How does a nanobody grip a surface that mixes greasy side chains with charged ones? This site on a polymerase beta nucleotidyltransferase domain-containing protein from Ignavibacteria is largely helical, with tryptophan and isoleucine to bury and polar neighbours that need water or a partner. All structures and outcomes here are computed predictions, untested by experiment.

Target sequence: MAVTQEAINRAVEITKQFGVSKLVLFGSAVDDIQNAEDLDFAVEGVKGWDIIRLAAISEDELKINVDVVPIEPNNKFIAHILNYGKVLYS

Starting nanobody: QLQLVESGGGLVQAGGSMRLSCAASGFDLNDDFGWHRQAPGKQRELVAKIDVGIPTYDDSVKGRFTISRDNTKNTVYLQMNSLKVEDTAVYYCAALKYSDDHEQGYWGQGTQVTVSS

Predicted complex (target, then binder):
Amino acid sequence: MAVTQEAINRAVEITKQFGVSKLVLFGSAVDDIQNAEDLDFAVEGVKGWDIIRLAAISEDELKINVDVVPIEPNNKFIAHILNYGKVLYS
Amino acid sequence: QLQLVESGGGLVQAGGSMRLSCAASGFDLNDDFGWHRQAPGKQRELVAKIDVGIPTYDDSVKGRFTISRDNTKNTVYLQMNSLKVEDTAVYYCAALKYSDDHEQGYWGQGTQVTVSS
Repeated sequence: MAVTQEAINRAVEITKQFGVSKLVLFGSAVDDIQNAEDLDFAVEGVKGWDIIRLAAISEDELKINVDVVPIEPNNKFIAHILNYGKVLYS
Repeated sequence: QLQLVESGGGLVQAGGSMRLSCAASGFDLNDDFGWHRQAPGKQRELVAKIDVGIPTYDDSVKGRFTISRDNTKNTVYLQMNSLKVEDTAVYYCAALKYSDDHEQGYWGQGTQVTVSS
């Protein structure tokens, strides 16, 4: 399935239902949505097994590959995401 | 290559038993494993997990299901006893692999379990 703004909007809804307090979109969907093949999110407020469940539920509903990483701990990778990603809500 | 492959699903009568297996290629002793299931029209839900060797179960399966791990075979099992029709679902093996900076999740392709009355 194609990555679209509608899919991103739906992902915002799904992540809120999981109790995500901050959602940051990163990866190719930020600057080149037409050629994006997956959705990459960094999240605050969810970790561990709920991270993989959130990713799986999102993939099942959207029919798009979804990767989810926690914002904590804040390392160089996460700092890059927070600087160059698109904050969808916080 | 990291891979999770489920097996052991099929058709079983209510009250019966079934054992699912998950071959976990490329994972090690520090990784955590679990089983999820997805009934028709529902979201995936956690059924059982082993975190740091400690099993935890969803209330709907406590006393009936047992998760275990054989480290010599790199295999995770779900023993399901006293099966009910509502246990019908696709069962997915899942793993959390820990690296230096974050955890990463992996899923198998799923195995169908159908419980008939």

Numbering runs sequentially along each chain, without an antibody scheme. Each trial mutates the best binder so far, the incumbent, in its binding loops, CDR1 to CDR3.

## Trial 1: Moving a charge

What do Gly34→Glu in CDR1 and Asp101→Ser in CDR3 do? The modelled interaction gets weaker, and no reliable pose emerges. Gly34 originally grazes target Trp49, while Asp101 has a backbone hydrogen bond with target Asn75. Glutamate may crowd the tryptophan, but either mutation could be responsible.

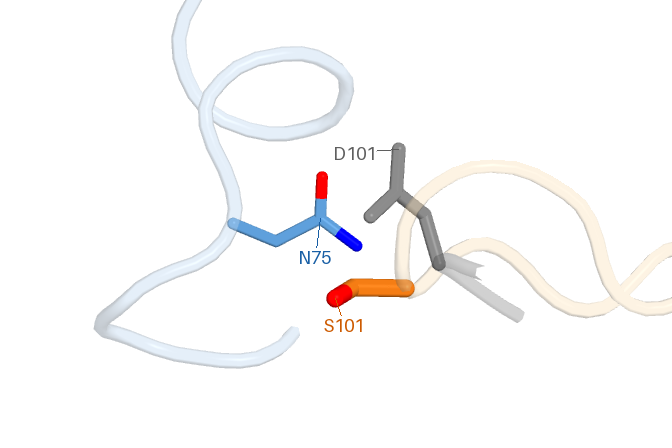
Asp101→Ser beside target Asn75, with the old side chain gray, the new one orange and the target blue. The close-ups each come from a single predicted structure, whose polar contacts are dashed; the discussion ignores those that don't recur across predictions.

## Trial 2: Two aspartates

How about Asp32→Asn in CDR1 with Asp101→Gly? The predicted effect is positive, giving a new incumbent. Position 32 still brushes target Trp49, while Gly101 trades aspartate's hold on target Asn75 for a faint touch on target Glu72. These contacts don't explain the gain; reduced negative charge or a more flexible loop might.

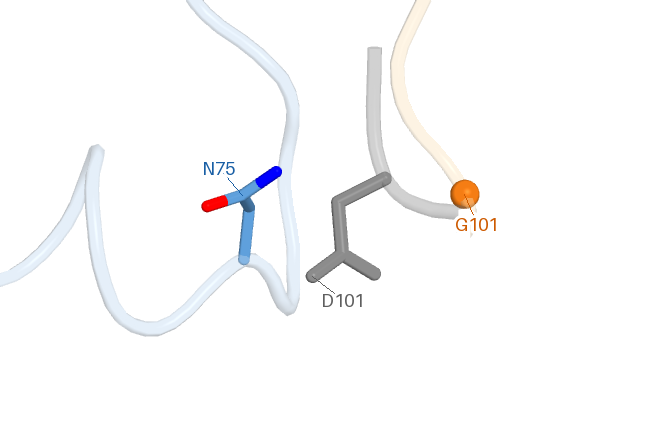
Asp101→Gly near target Asn75.

## Trial 3: Further along CDR3

What follows from Glu103→His and Gly105→Thr? They are predicted to be very damaging. In the incumbent these positions skim target Gly48 and Ile52, respectively, but the variant cannot be placed with confidence. Perhaps there is little room for a ring or a branched side chain.

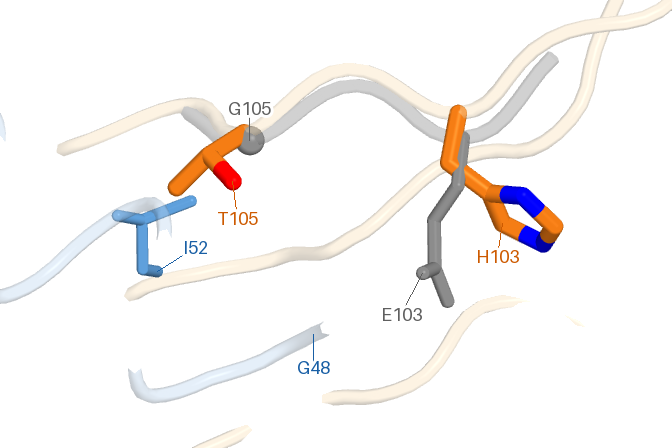
Glu103→His and Gly105→Thr laid onto the earlier pose, by target Gly48 and Ile52.

## Trial 4: One mutation per loop

How do Leu29→Glu, Val52→Gly and Lys97→Arg fare? The modelled interaction gets stronger, and all three are kept. None of these positions touches the target steadily, before or after. Elsewhere, binder Gln43 gains a hydrogen bond to target Gln17, suggesting an indirect effect.

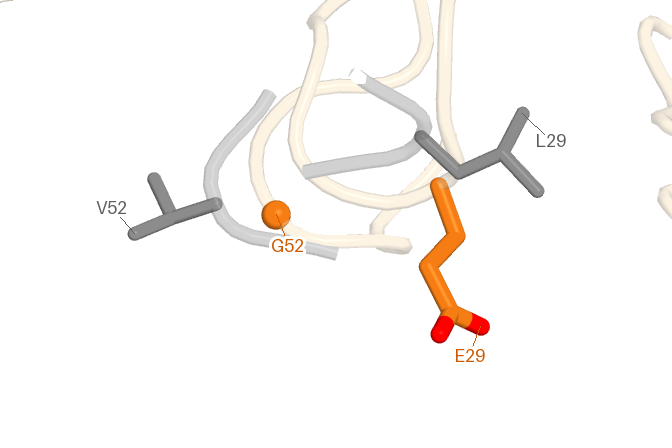
Leu29→Glu and Val52→Gly, with no target residue close enough to draw.

## Trial 5: Two tyrosines and an amide

What about Ala94→Tyr, Leu96→Tyr and Glu103→Asn in CDR3? The predicted effect is strongly negative, with no dependable pose. The incumbent's Ala94 rests on target Trp49, its Leu96 covers target Gly48, Trp49 and Ile52, and its Glu103 hydrogen-bonds to that glycine's backbone. Two large rings may overfill this patch.

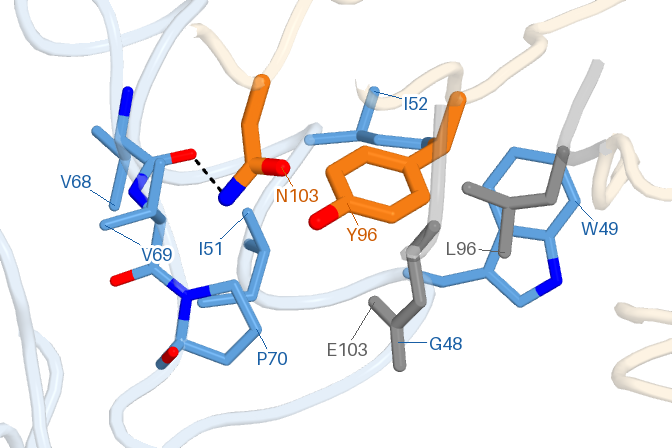
Leu96→Tyr and Glu103→Asn among target residues including Gly48, Trp49 and Ile52.

## Trial 6: Methionine and glutamate

Do Phe33→Met in CDR1 and Gln104→Glu in CDR3 matter? They are predicted to be tolerated, with no real gain, so the incumbent stays. Methionine grazes target Trp49 as phenylalanine does, and neither residue at binder position 104 makes lasting contact.

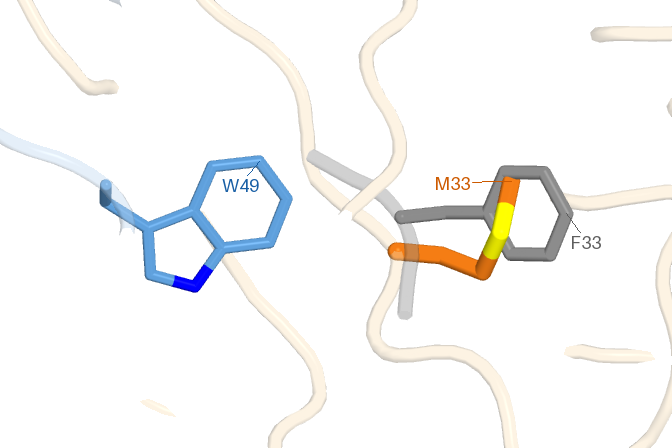
Phe33→Met beside target Trp49.

## Trial 7: Branched side chains

What happens with Phe33→Ile, Asp51→Val and Leu96→Val? The modelled interaction gets much weaker, and the pose becomes uncertain. All three original residues border target Trp49. Valine cannot reproduce the hydrogen bond that CDR2's Asp51 makes to it, and may be too short to replace Leu96.

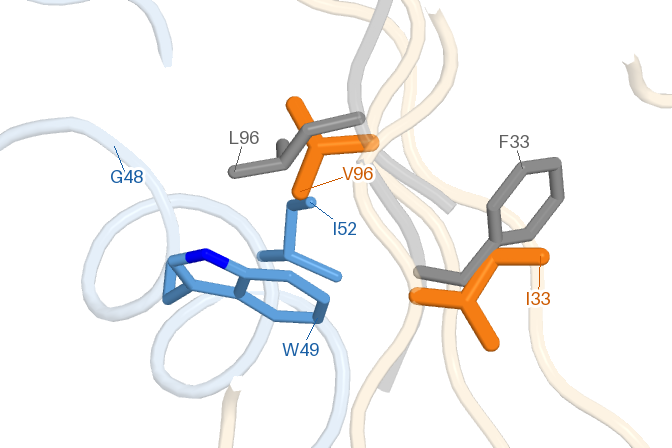
Leu96→Val and Phe33→Ile with target Gly48, Trp49 and Ile52.

## Trial 8: Proline in CDR3

And Ala94→Pro, Leu96→Met and His102→Glu? This set is predicted to be highly damaging, leaving no trustworthy pose. It alters two residues that lie against target Trp49 and one that brushes target Asn75. Proline could distort the loop's base, though its effect is not isolated.

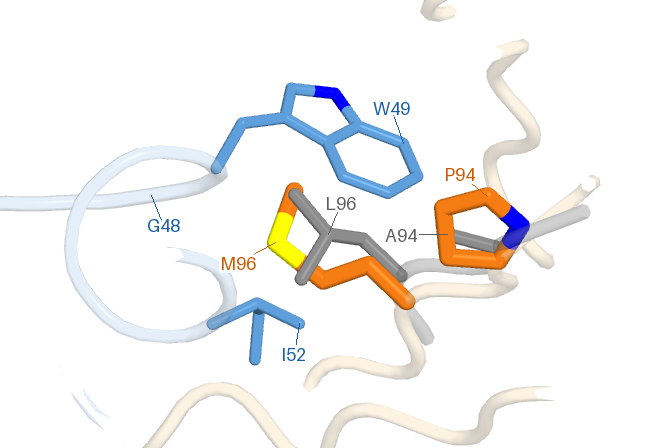
Leu96→Met and Ala94→Pro near target Gly48, Trp49 and Ile52.

## Trial 9: Smaller side chains

What comes of Asn30→Ser in CDR1 and Ser99→Gly in CDR3? The predicted effect is neutral, and neither is kept. Both positions remain without steady target contact. Binder Asp51 and Glu103 settle against target Trp49 and Gly48, respectively, while binder Gln43 loses its hydrogen bond.

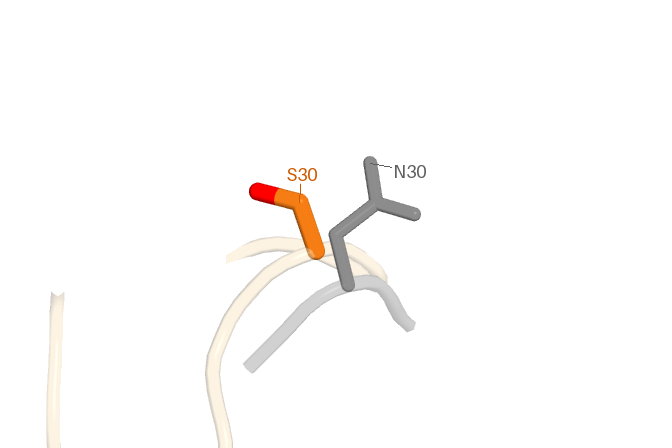
Asn30→Ser, with no target residue within drawing range.

## Trial 10: Exchanging rings

What does His102→Tyr do alone? It is predicted to be advantageous and joins the incumbent. Histidine only skims target Asn75, whereas tyrosine lies against Val69 and Pro70 on a target strand. Its larger ring plausibly suits this nonpolar surface, outweighing the hydrogen bonds that binder Gln43 and Glu103 lose.

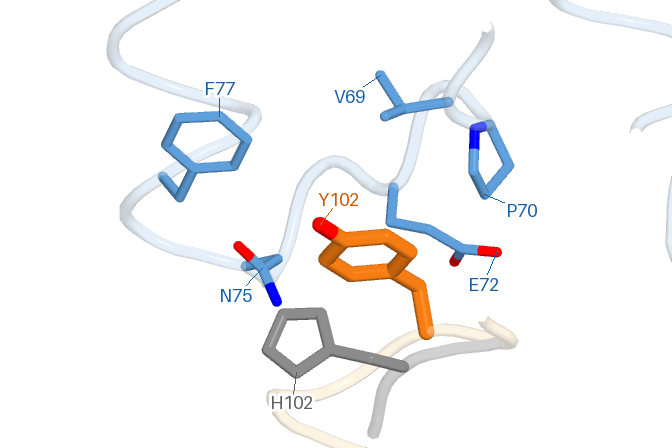
His102→Tyr with target Val69, Pro70, Glu72, Asn75 and Phe77.

## Trial 11: Shifting a glycine

How does Gly101→Gln with Tyr102→Gly compare? The modelled interaction weakens. Neither new residue holds a target contact, so the packing against target Val69 and Pro70 disappears. Binder Asp100 also loses its backbone hydrogen bond with target Asn75. Binder Glu103 regains its hydrogen bond but sits near target Glu72, a possible repulsion.

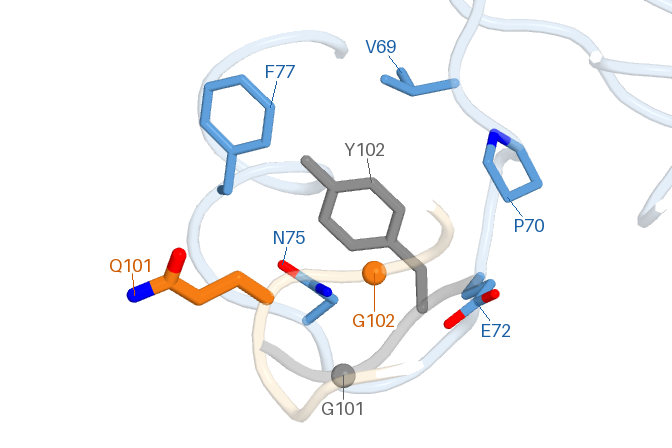
Tyr102→Gly and Gly101→Gln near target Val69, Pro70, Glu72 and Asn75.

## Trial 12: Two tryptophans and a leucine

What do Asn32→Trp, Asp51→Leu and Ala94→Trp bring? A strongly negative predicted effect, and no convincing pose. All three sites adjoin target Trp49. Leucine cannot accept aspartate's hydrogen bond, and tryptophan may not fit where alanine does.

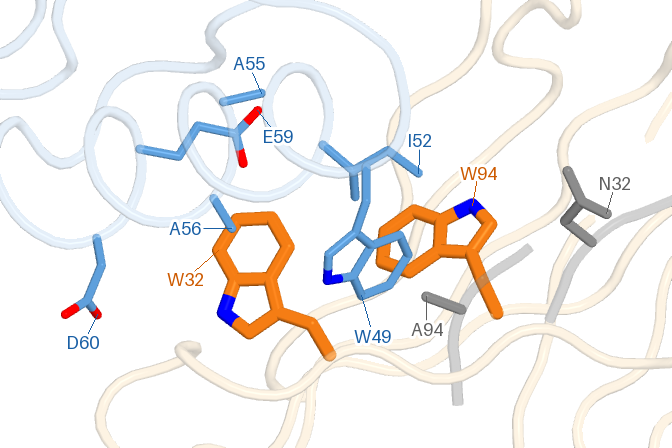
Ala94→Trp and Asn32→Trp amid target residues including Trp49, Ile52 and Ala56.

## Trial 13: An aromatic pair

How do Asn32→Phe and Gly101→Tyr perform? The modelled interaction gets far weaker. Position 32 still only grazes target Trp49. Tyr101 takes a backbone hydrogen bond with target Asn75 as binder Asp100 loses its own, and binder Glu103 approaches the like-charged target Glu72. This suggests a rearranged loop, without fully explaining so large a drop.

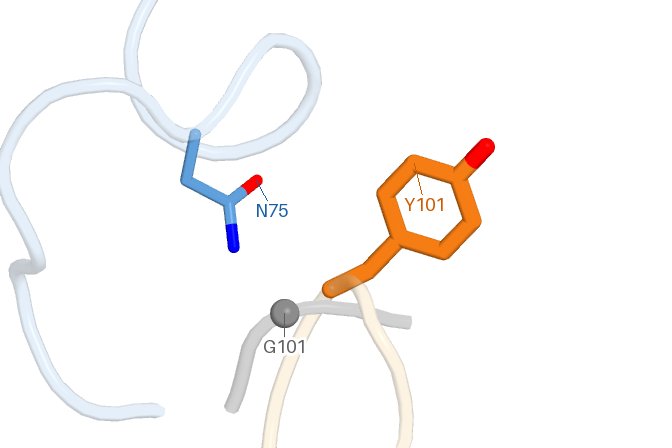
Gly101→Tyr beside target Asn75.

## Trial 14: Within CDR1

What about Asn30→Thr with Phe33→Met? The modelled interaction is essentially unchanged, so the incumbent stands. Position 30 still has no steady partner, and position 33 keeps its light touch on target Trp49.

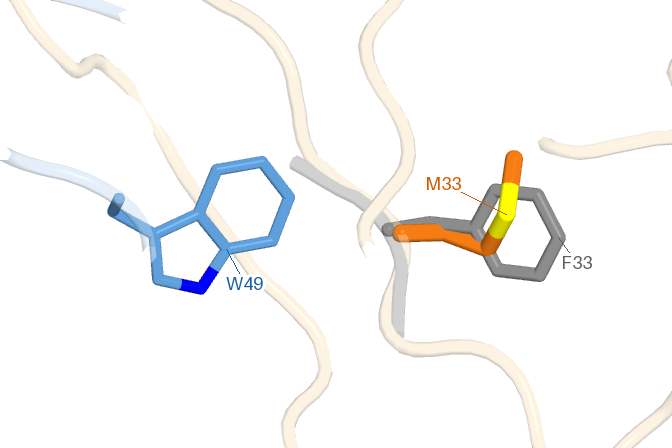
Phe33→Met next to target Trp49.

## Trial 15: A tyrosine and two threonines

Where do Leu96→Tyr, Asp100→Thr and Gly101→Thr lead? They are predicted to be severely damaging. Tyr96 keeps leucine's partners, and Thr101 reaches target Phe77. However, Thr100 lacks the backbone hydrogen bond with target Asn75, and binder Tyr102 slips off target Pro70, hinting that the loop sits less well.

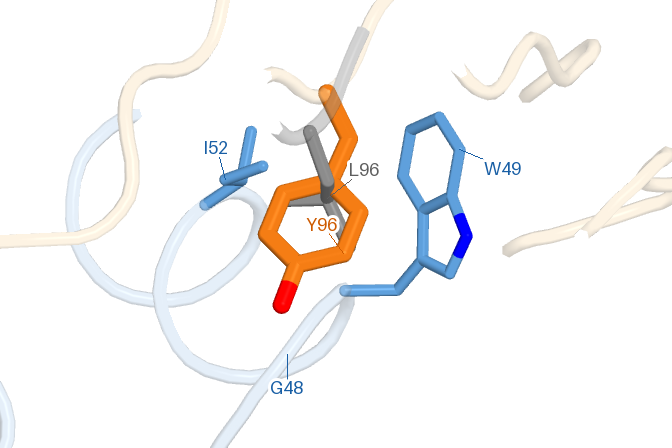
Leu96→Tyr against target Gly48, Trp49 and Ile52.

## Trial 16: Three phenylalanines

What results from Lys49→Phe in CDR2, Leu96→Phe and Tyr102→Phe? The predicted effect is sharply negative, with no reliable placement. The incumbent's Lys49 and Leu96 both press on target Trp49, where rigid rings may fit poorly. Any cost of removing Tyr102's hydroxyl cannot be separated out.

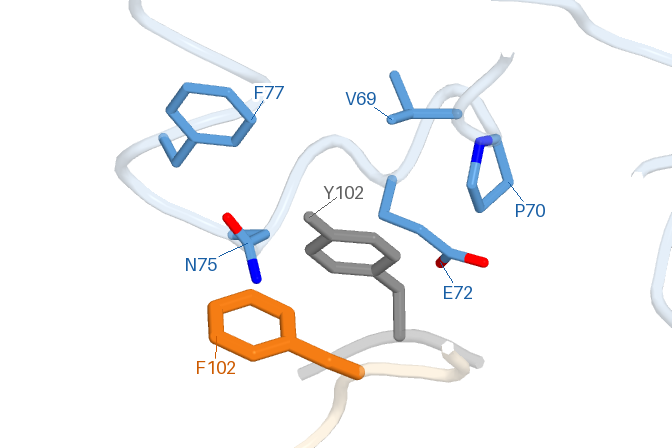
Tyr102→Phe laid onto the earlier pose, near target Val69 and Pro70.

## What this target wants

The best design comes from trial 10 and carries Leu29→Glu, Asp32→Asn, Val52→Gly, Lys97→Arg, Asp101→Gly and His102→Tyr. Its modelled interaction is far stronger than the starting design's, though the interface is predicted with only moderate confidence.

Final sequence: QLQLVESGGGLVQAGGSMRLSCAASGFDENDNFGWHRQAPGKQRELVAKIDGGIPTYDDSVKGRFTISRDNTKNTVYLQMNSLKVEDTAVYYCAALRYSDGYEQGYWGQGTQVTVSS

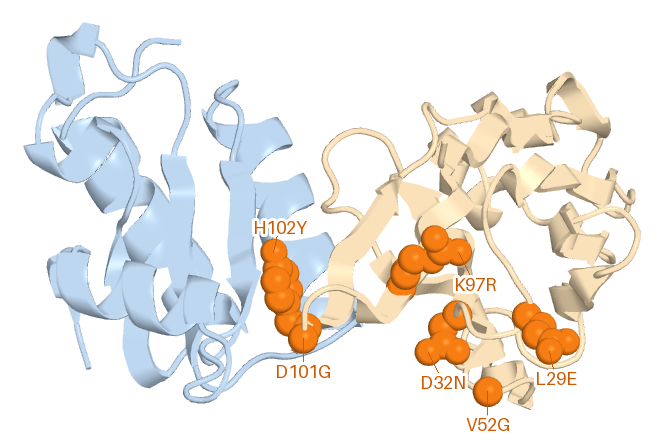
The final complex, with the target pale blue, the binder pale orange and side chains that differ from the start as orange spheres.

The predictions favor a close fit around target Trp49, built from the binder's small Ala94, aliphatic Leu96, hydrogen-bonding Asp51, and the packing of His36 and Lys49. The binder's framework extends this patch: Trp107 covers target Ile52 and Ala56, Gln43 meets target Ile57, and Arg44 forms a salt bridge with target Asp60. These framework residues go untested.

In CDR3, the predictions favor tyrosine at 102 against target Val69 and Pro70, the only gain traced to a single mutation. Beside it they favor flexible Gly101, and Asp100 with its backbone hydrogen bond to target Asn75. Binder positions 30, 33, 99 and 104 appear forgiving of modest changes.

The predictions argue against adding bulk at binder position 94, replacing Leu96 or Gly101, or making Asp51 hydrophobic. Each warning rests on combined mutations, but together they suggest that fit matters more here than extra hydrophobic surface.